# Minibinder substitutions against a Variovorax DUF5329 protein

The target is a DUF5329 domain-containing protein from Variovorax.

Target sequence: MASFRFLRAALLTLLLGASAVLAQATPSDAEDKLIDTLIQRVSKMSAMVFLRNGNEYNAADAAKHMQAKYDYFKKELATAEDFIERCASRSEMTGQAYKVKLNNGAVRDANEFLNSELRALRQQGKKSSG

Starting minibinder sequence: MSEAARRAQRELLEALRNFAEGDPRNPPREEVREYLRYLREKIEEAGGLPEEAAEIARRLARAIREAIRRGEKISPETRELARRLYRLLSEA

Backbone model:
């Protein structure tokens, strides 16, 4: 009887641990490379304007900010998706979503834009390896 | 009050609420500096604060700066200053 309760509790702990902050590890070399590539892409988007807390930033400043947040949160992240969510989507303090203004003047959520870029990078990697 | 000032007041209130309810993890130092600048800018755009609210805002800013200077987590007491300011401005 006691072994059944311990077994069920252990399984639930593993599932919760897999989804919880305590289970997260530093990104793998592959994920770290993807994150670095994404930041480098941002740094080169000179035609775009990055919007954070009511201020405009050029691509180089936006990339530096993303790098600083990545360095700060890295031990809590597992994937490039985690990086985008934690480091490039909204201000920790104000709660304001980060935005990007495209060359044509359209404004998008930075989260949506960067996830689109990441999907393209992941598809590119699948073709190369597959 | 102008449309811009009303917008600044709404943004100020949101920033105070988000801070008061914030993630328990320590924010990066750059994020804290941006927050303090953001609050100052929104207060100015809203046309300033009544004296009681201004005193709480000064105490809030001092407490945040001190926590960062000491390398400490922002305390529940500091987050309560933000809640007090939020309530006061929401009732005005």
């Amino acid at each position: 009887m006691a072994s059944f309760r311990f077994l069920r509790a252990a399984l639930l702990t593993l599932l919760l641990g897999a989804s919880a902050v305590l289970a997260q590890a530093t990104p793998s070399d592959a994920e770290d490379k993807l994150i670095d590539t994404l930041i480098q892409r941002v740094s080169k988007m000179s035609a775009m304007v990055f919007l954070r807390n009511g201020n405009e930033y050029n691509a180089a400043d936006a990339a530096k900010h993303m790098q600083a947040k990545y360095d700060y949160f890295k031990k809590e992240l597992a994937t490039a998706e985690d990086f985008i969510e934690r480091c490039a989507s909204r201000s920790e303090m104000t709660g304001q979503a980060y935005k990007v203004k495209l060359n044509n003047g359209a404004v998008r959520d930075a989260n949506e834009f960067l996830n689109s870029e990441l999907r393209a990078l992941r598809q590119q990697g699948k073709k190369s390896s597959g | 009050m102008s449309e811009a000032a009303r917008r600044a007041q709404r943004e100020l209130l949101e920033a105070l609420r988000n801070f008061a309810e914030g993630d328990p993890r320590n924010p990066p130092r750059e994020e804290v500096r941006e927050y303090l600048r953001y609050l100052r800018e929104k207060i100015e755009e809203a046309g300033g604060l009544p004296e009681e609210a201004a005193e709480i805002a000064r105490r809030l800013a001092r407490a945040i700066r001190e926590a960062i200077r000491r390398g400490e987590k922002i305390s529940p007491e500091t987050r309560e200053l933000a809640r007090r300011l939020y309530r006061l401005l929401s009732e005005a």

All structures and effects on binding described here come from computer prediction, not from laboratory measurement.

## Tyr38→Phe

Does Tyr38→Phe favour binding or disfavour it?

It is predicted to favour it. Position 38, in the binder's second helix, rests against target Asn53, Thr94 and Gln96 with either ring. The tyrosine hydroxyl has no hydrogen bond to the target, so removing it may spare the cost of burying an unpaired polar group. The gain comes even though binder Glu14 loses its hydrogen bond to target Gln96. Phe38 is carried forward.

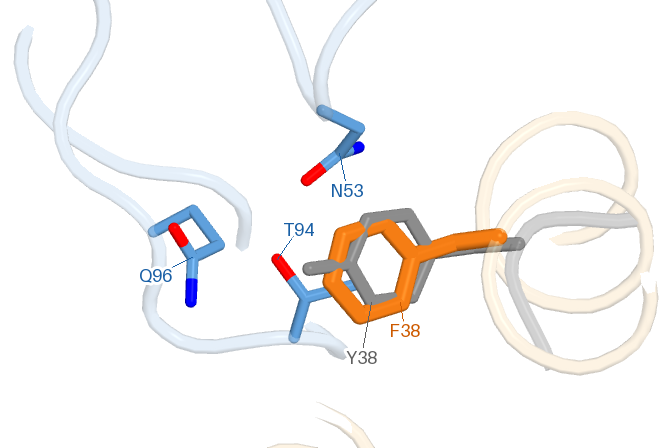
Tyr38→Phe beside target Asn53, Thr94 and Gln96, with the old side chain in gray, the new one in orange and target residues in blue. Throughout, dashed lines are the polar contacts of just the one model drawn; only those that persist from model to model count as bonds in the text.

## Glu31→Ala

Is the interaction with the target likely to be reinforced by Glu31→Ala?

No, the prediction is that it is undermined. From the binder's second helix, Glu31 forms a salt bridge with target Lys69 and hydrogen bonds to His65, Tyr98 and the backbone of Glu92. Alanine only grazes target Met93. A methyl group can neither pair with a charge nor accept a hydrogen bond, which probably explains the loss. Glu31 stays for now.

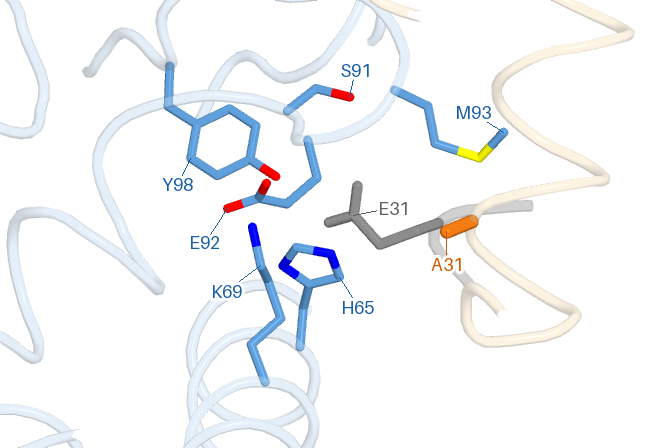
Glu31→Ala with target His65, Lys69, Glu92, Met93 and Tyr98.

## Pro27→Ala

Does Pro27→Ala confer improved recognition of the target?

No; predicted recognition is essentially unaffected. Pro27 lies in the loop between the binder's first two helices and leans on target Met93. Alanine keeps that contact, also touches Glu92, and makes a backbone hydrogen bond to Tyr72. Another small nonpolar residue seems able to stand in for proline, but the added contacts bring no clear benefit, and Pro27 is retained.

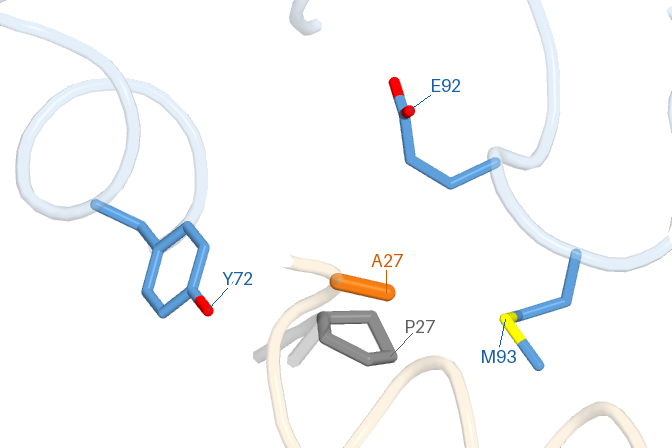
Pro27→Ala with target Tyr72, Glu92 and Met93.

## Glu34→Trp

Is the Glu34→Trp variant predicted to strengthen or weaken binding to the target?

It is predicted to weaken it greatly. Glu34, in the binder's second helix, makes a salt bridge with target Arg52 and a hydrogen bond to Asn53. With tryptophan there, no reliable bound arrangement emerges, so the new contacts cannot be read. The substitution removes a negative charge and adds a bulky ring at a polar site, and either could be responsible. Glu34 is kept.

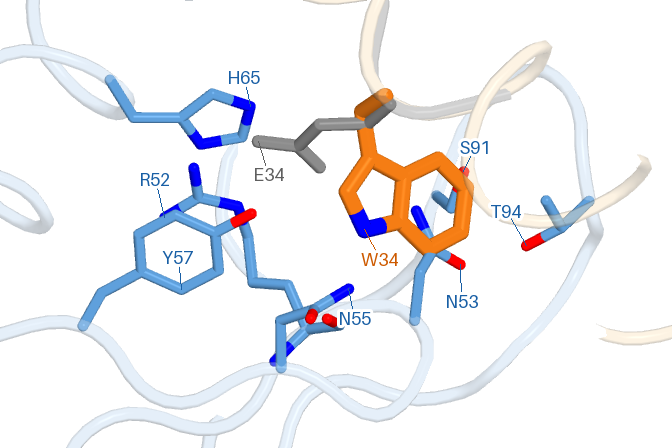
Glu34→Trp, with the variant laid onto the earlier design's pose, near target Arg52, Asn53, Asn55 and Tyr57.

## Asn26→Asp

Does Asn26→Asp work for binding or against it?

Against it, in the prediction. This binder loop residue hydrogen bonds to target Tyr72 through its backbone both before and after the substitution, and binder Glu14 even regains its bond to target Gln96. The contacts therefore do not explain the decline. The added charge might unsettle the loop, but that is conjecture. The design is set aside.

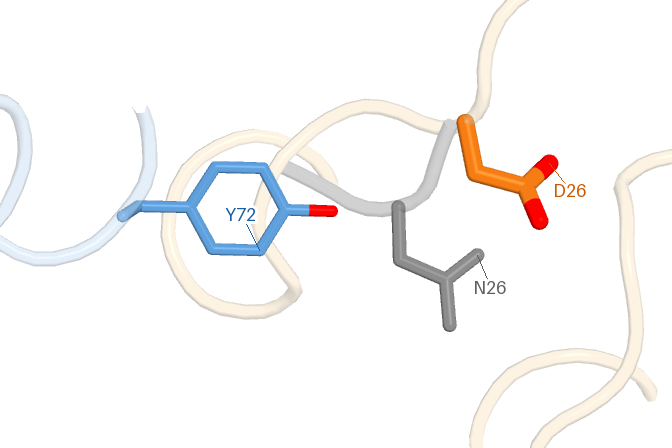
Asn26→Asp next to target Tyr72.

## Glu34→Ile

Is Glu34→Ile likely to reinforce the interaction?

No, it is expected to undermine it severely, and the binder has no dependable placement on the target. Isoleucine cannot reproduce the glutamate's salt bridge with target Arg52 or its hydrogen bond to Asn53. Since it is much smaller than tryptophan and also fares badly, bulk alone is an unlikely explanation; the missing carboxylate is common to both designs. Glu34 remains.

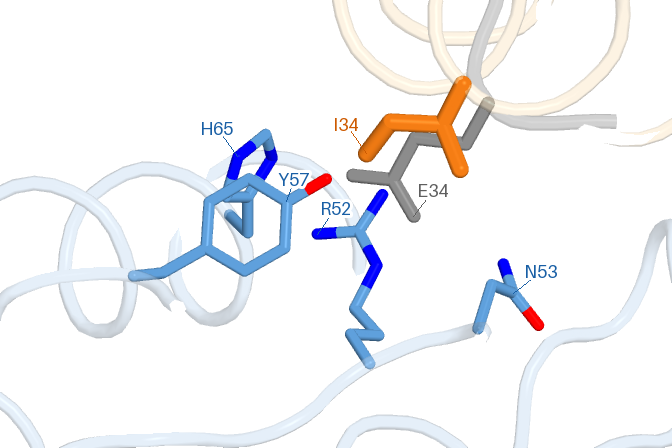
Glu34→Ile with target Arg52, Asn53, Tyr57 and His65.

## Glu31→Asp

Does Glu31→Asp improve recognition of the target?

Yes, modelled recognition improves. Aspartate keeps the salt bridge with target Lys69 and the hydrogen bond to His65, while giving up the bonds to Tyr98 and the Glu92 backbone. In the binder's first helix, Glu14 bonds to target Gln96 again, and Asn18 switches from the backbone of target Glu92 and Met93 to that of Thr94.

Read alongside the alanine design, this suggests that an acid facing His65 and Lys69 is what counts. The shorter side chain may supply it with less flexibility to lose on binding. Asp31 joins Phe38 in the best design so far.

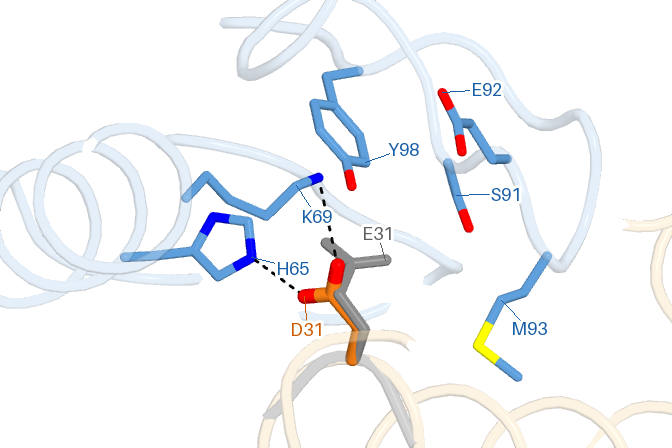
Glu31→Asp with target His65, Lys69, Glu92, Met93 and Tyr98.

## Val32→Lys

Is the Val32→Lys variant predicted to bind more strongly or more weakly?

More weakly, by the prediction. Val32, in the binder's second helix, only brushes target Met93, whereas lysine lies against it more fully. However, binder Glu30 loses contact with target His65, Glu14 lets go of Gln96, and Asn18 returns to its earlier backbone partners. Valine may help hold the binder's own structure in a way that a long, charged side chain cannot. Val32 stays.

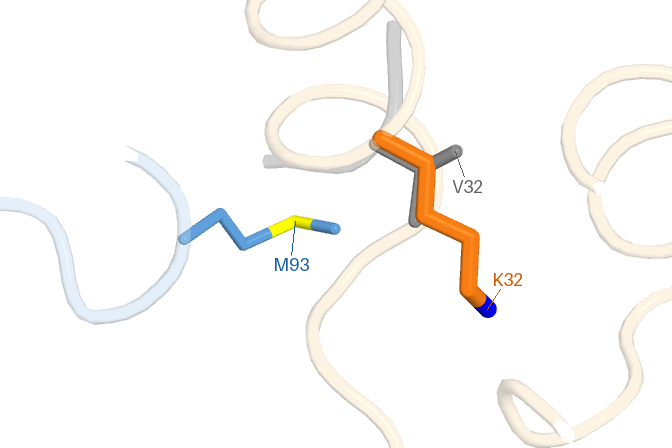
Val32→Lys beside target Met93.

## Asn18→His

Does Asn18→His favour or disfavour binding?

It is computed to disfavour it. Asn18 reaches from the binder's first helix to hydrogen bond with the backbone of target Thr94. Histidine bonds to the Glu92 backbone instead and spreads across Met93, Thr94 and Gly95. Meanwhile, binder Asp31 sits less snugly against target Lys69, and the bond from binder Glu14 to target Gln96 disappears. The larger ring may fit this target loop only by nudging the rest of the interface. Asn18 is retained.

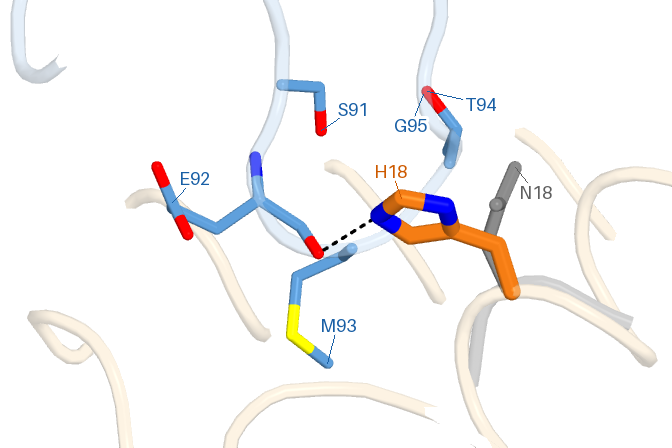
Asn18→His along the target loop from Ser91 to Gly95.

## Glu34→Gln

Is the interaction with the target likely to be reinforced by Glu34→Gln?

No, it is predicted to be badly undermined, with no trustworthy complex to inspect. In the best design so far, Glu34 pairs with target Arg52 and hydrogen bonds to Asn53 and Tyr57. Glutamine has nearly the same size and shape and can still form hydrogen bonds, but it is neutral. Together with the tryptophan and isoleucine designs, this points to the negative charge opposite Arg52 as the essential feature. Glu34 stays.

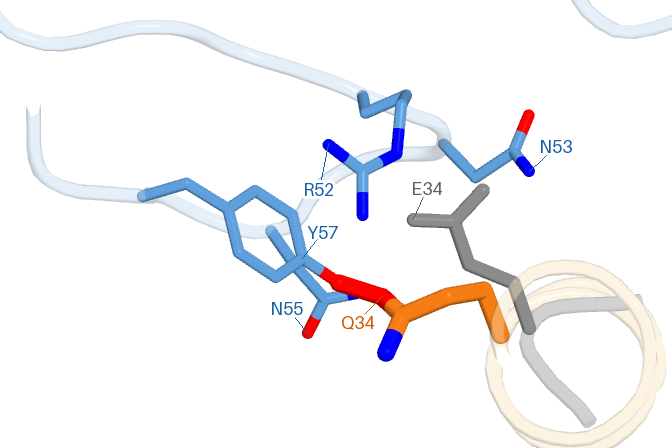
Glu34→Gln with target Arg52, Asn53, Asn55 and Tyr57.

## Ala20→Gly

Does Ala20→Gly confer better recognition of the target?

No; computed recognition is about the same. Position 20, near the end of the binder's first helix, has no lasting contact with the target as either residue. Binder Glu14 loses its bond to target Gln96 and binder Asp31 loosens against target Lys69, without evident cost. Because those same shifts accompany Asn18→His, they are unlikely to explain that design's decline by themselves. Ala20 is kept.

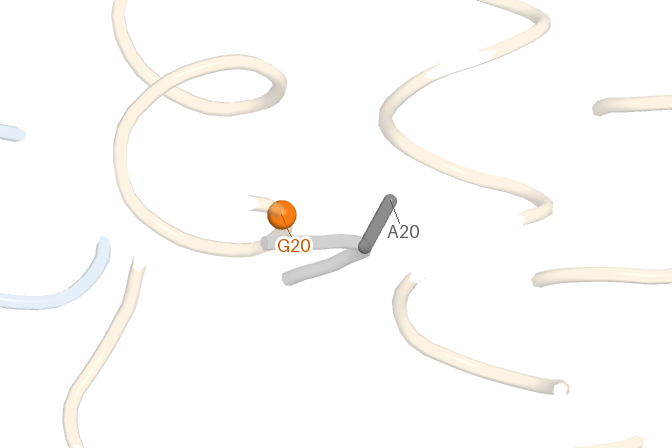
Ala20→Gly, with no target residue close enough to be drawn.

## Glu41→Ala

Is the Glu41→Ala variant predicted to strengthen or weaken binding?

Neither; predicted binding stays about where it was. Glu41, further along the binder's second helix, only skims target Asn55, and alanine makes no persistent contact. Unlike the acids at positions 31 and 34, this one has no salt bridge with the target, which is probably why it can be spared. With nothing gained, the substitution is not adopted.

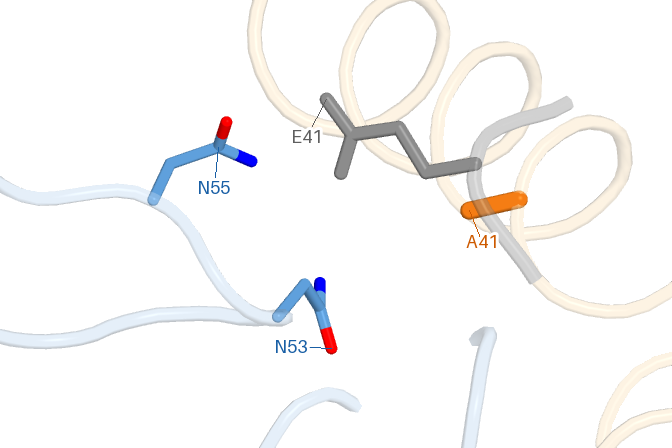
Glu41→Ala near target Asn53 and Asn55.

## Val32→Gly

Does Val32→Gly help binding or hinder it?

It is predicted to hinder it greatly. Glycine, like valine, makes only glancing contact with target Met93. Binder Asn18 changes backbone partners and binder Glu14 releases target Gln96, but these modest shifts do not account for so large a drop. Glycine tends to destabilise helices and leaves a gap where a side chain was. As with lysine, the inference is that valine supports the binder's shape next to Asp31. Val32 is retained.

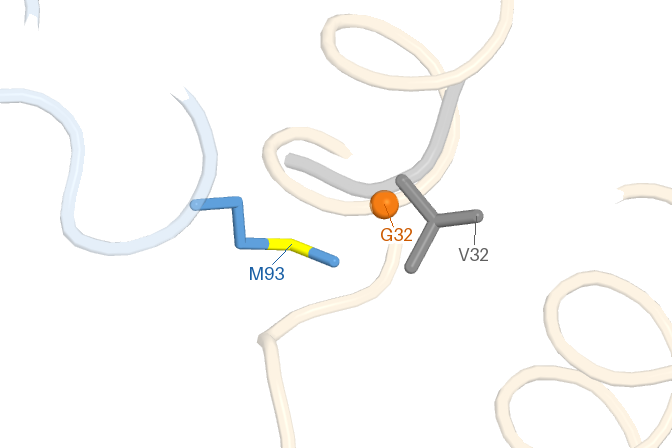
Val32→Gly beside target Met93.

## Pro27→Lys

Is Pro27→Lys likely to reinforce the interaction with the target?

No, it is expected to undermine it sharply. Proline nestles against target Met93, while the lysine design yields no credible bound structure. Alanine is tolerated here, so losing the proline ring is probably not the cause. More plausibly, a long, positive side chain does not fit a close nonpolar contact in a region that also holds target Lys69 and Arg86. Pro27 stays.

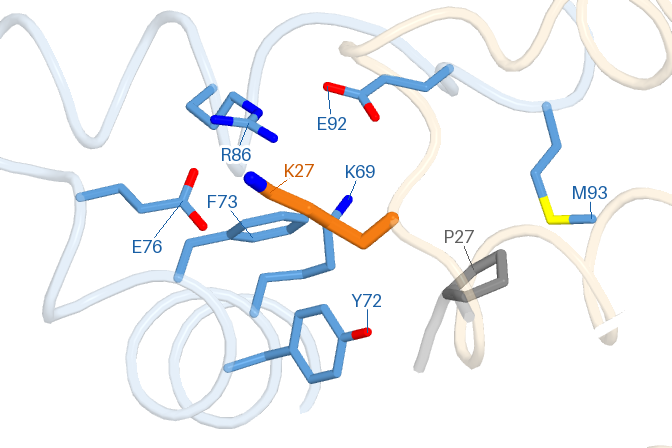
Pro27→Lys, with the variant laid onto the earlier design's pose, among target Lys69, Tyr72, Phe73, Arg86, Glu92 and Met93.

## Arg37→Leu

Does Arg37→Leu confer improved recognition of the target?

No, predicted recognition worsens markedly, and the binder's position on the target becomes uncertain. Arg37 extends from the binder's second helix to hydrogen bond with Tyr57 on a target strand. Leucine is shorter and has no polar group to do so. That lost bond may contribute, though this design cannot separate it from the loss of charge or reach. Arg37 is kept.

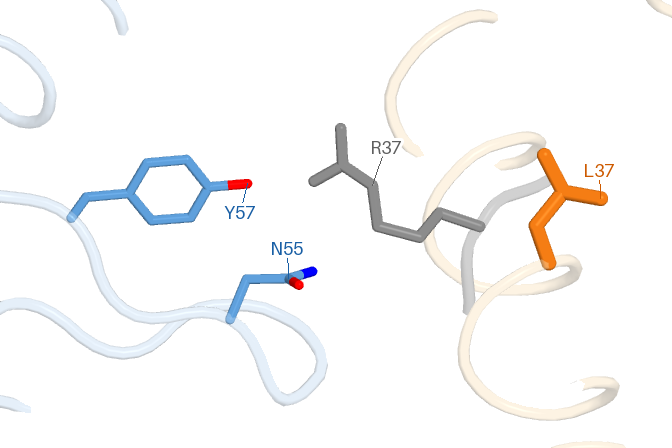
Arg37→Leu, with the variant laid onto the earlier design's pose, near target Asn55 and Tyr57.

## Asp31→Leu

Is the Asp31→Leu variant predicted to strengthen or weaken binding to the target?

It is predicted to weaken it substantially. Leucine still touches target His65 and Lys69, but the hydrogen bond and salt bridge are gone. Binder Pro28 also loses contact with target Lys69, and binder Glu14 and Asn18 lose their bonds to target Gln96 and Thr94. Both acids outperform a nonpolar replacement here, so filling the space appears to be no substitute for matching the charge. Asp31 remains.

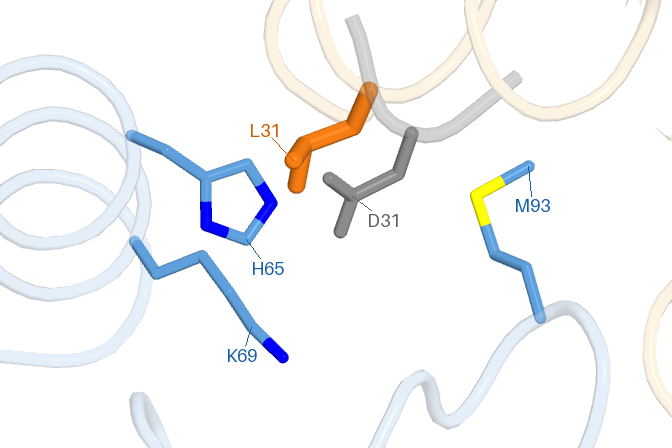
Asp31→Leu with target His65, Lys69 and Met93.

## Pro24→Ser

Does Pro24→Ser favour binding or disfavour it?

The prediction favours it. Neither residue at this binder loop position holds a contact with the target, so the effect is presumably indirect. Binder Pro28 gains contact with target Phe73, Asn18 moves from the backbone of target Thr94 to that of Glu92 and Met93, and Glu14 releases Gln96. The last two shifts also occur in poorer designs. A more pliable loop settling against Phe73 is a likelier, though unproven, explanation. Ser24 is carried forward.

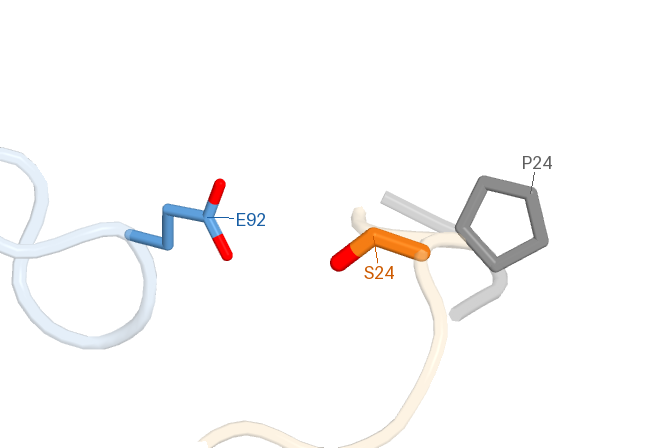
Pro24→Ser near target Glu92, with the old binder laid onto the new pose.

## The resulting design

The best design overall is Pro24→Ser/Glu31→Asp/Tyr38→Phe. It is predicted to bind far better than the starting minibinder, and its interface is modelled with confidence.

Final sequence: MSEAARRAQRELLEALRNFAEGDSRNPPREDVREYLRFLREKIEEAGGLPEEAAEIARRLARAIREAIRRGEKISPETRELARRLYRLLSEA

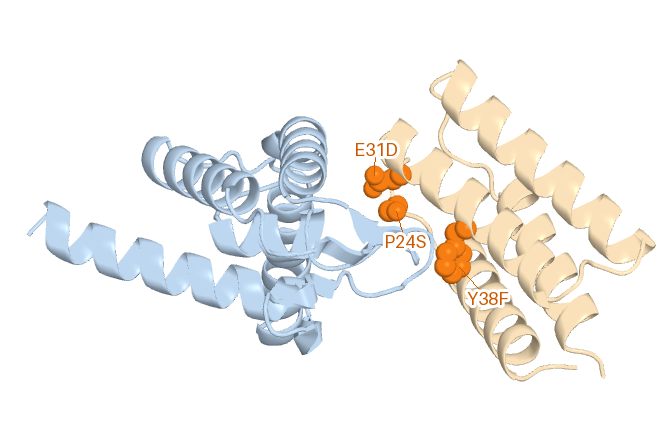
The whole final complex, with the target in pale blue, the binder in pale orange and the side chains that differ from the start as orange spheres.

## What does this target want from a binder?

Above all, the predictions favour acids at two positions on the binder's second helix: glutamate at 34, facing target Arg52 and Asn53, and preferably aspartate at 31, facing His65 and Lys69. Every neutral replacement tried at either position lowers predicted binding. On the same helix, they favour arginine at 37, within hydrogen-bonding reach of target Asn55 or Tyr57, and phenylalanine over tyrosine at 38.

Along the target loop from Glu92 to Gly95, the predictions prefer a compact asparagine at binder position 18 and a small nonpolar residue at 27 against Met93. In the binder's own loop, they favour serine at 24 and asparagine at 26. The final model also places binder Phe19 and Tyr35 against target Met93, Pro28 against Tyr72 and Phe73, and Arg25 and Glu30 in salt bridges with target Glu76 and Arg52, respectively, although none of these is tested by substitution.

Within the binder, the predictions argue against lysine at 27, lysine or glycine in place of Val32, histidine at 18, aspartate at 26 and leucine at 37. They are indifferent to trimming Ala20 or Glu41, and they give no consistent reward for extra contacts as such.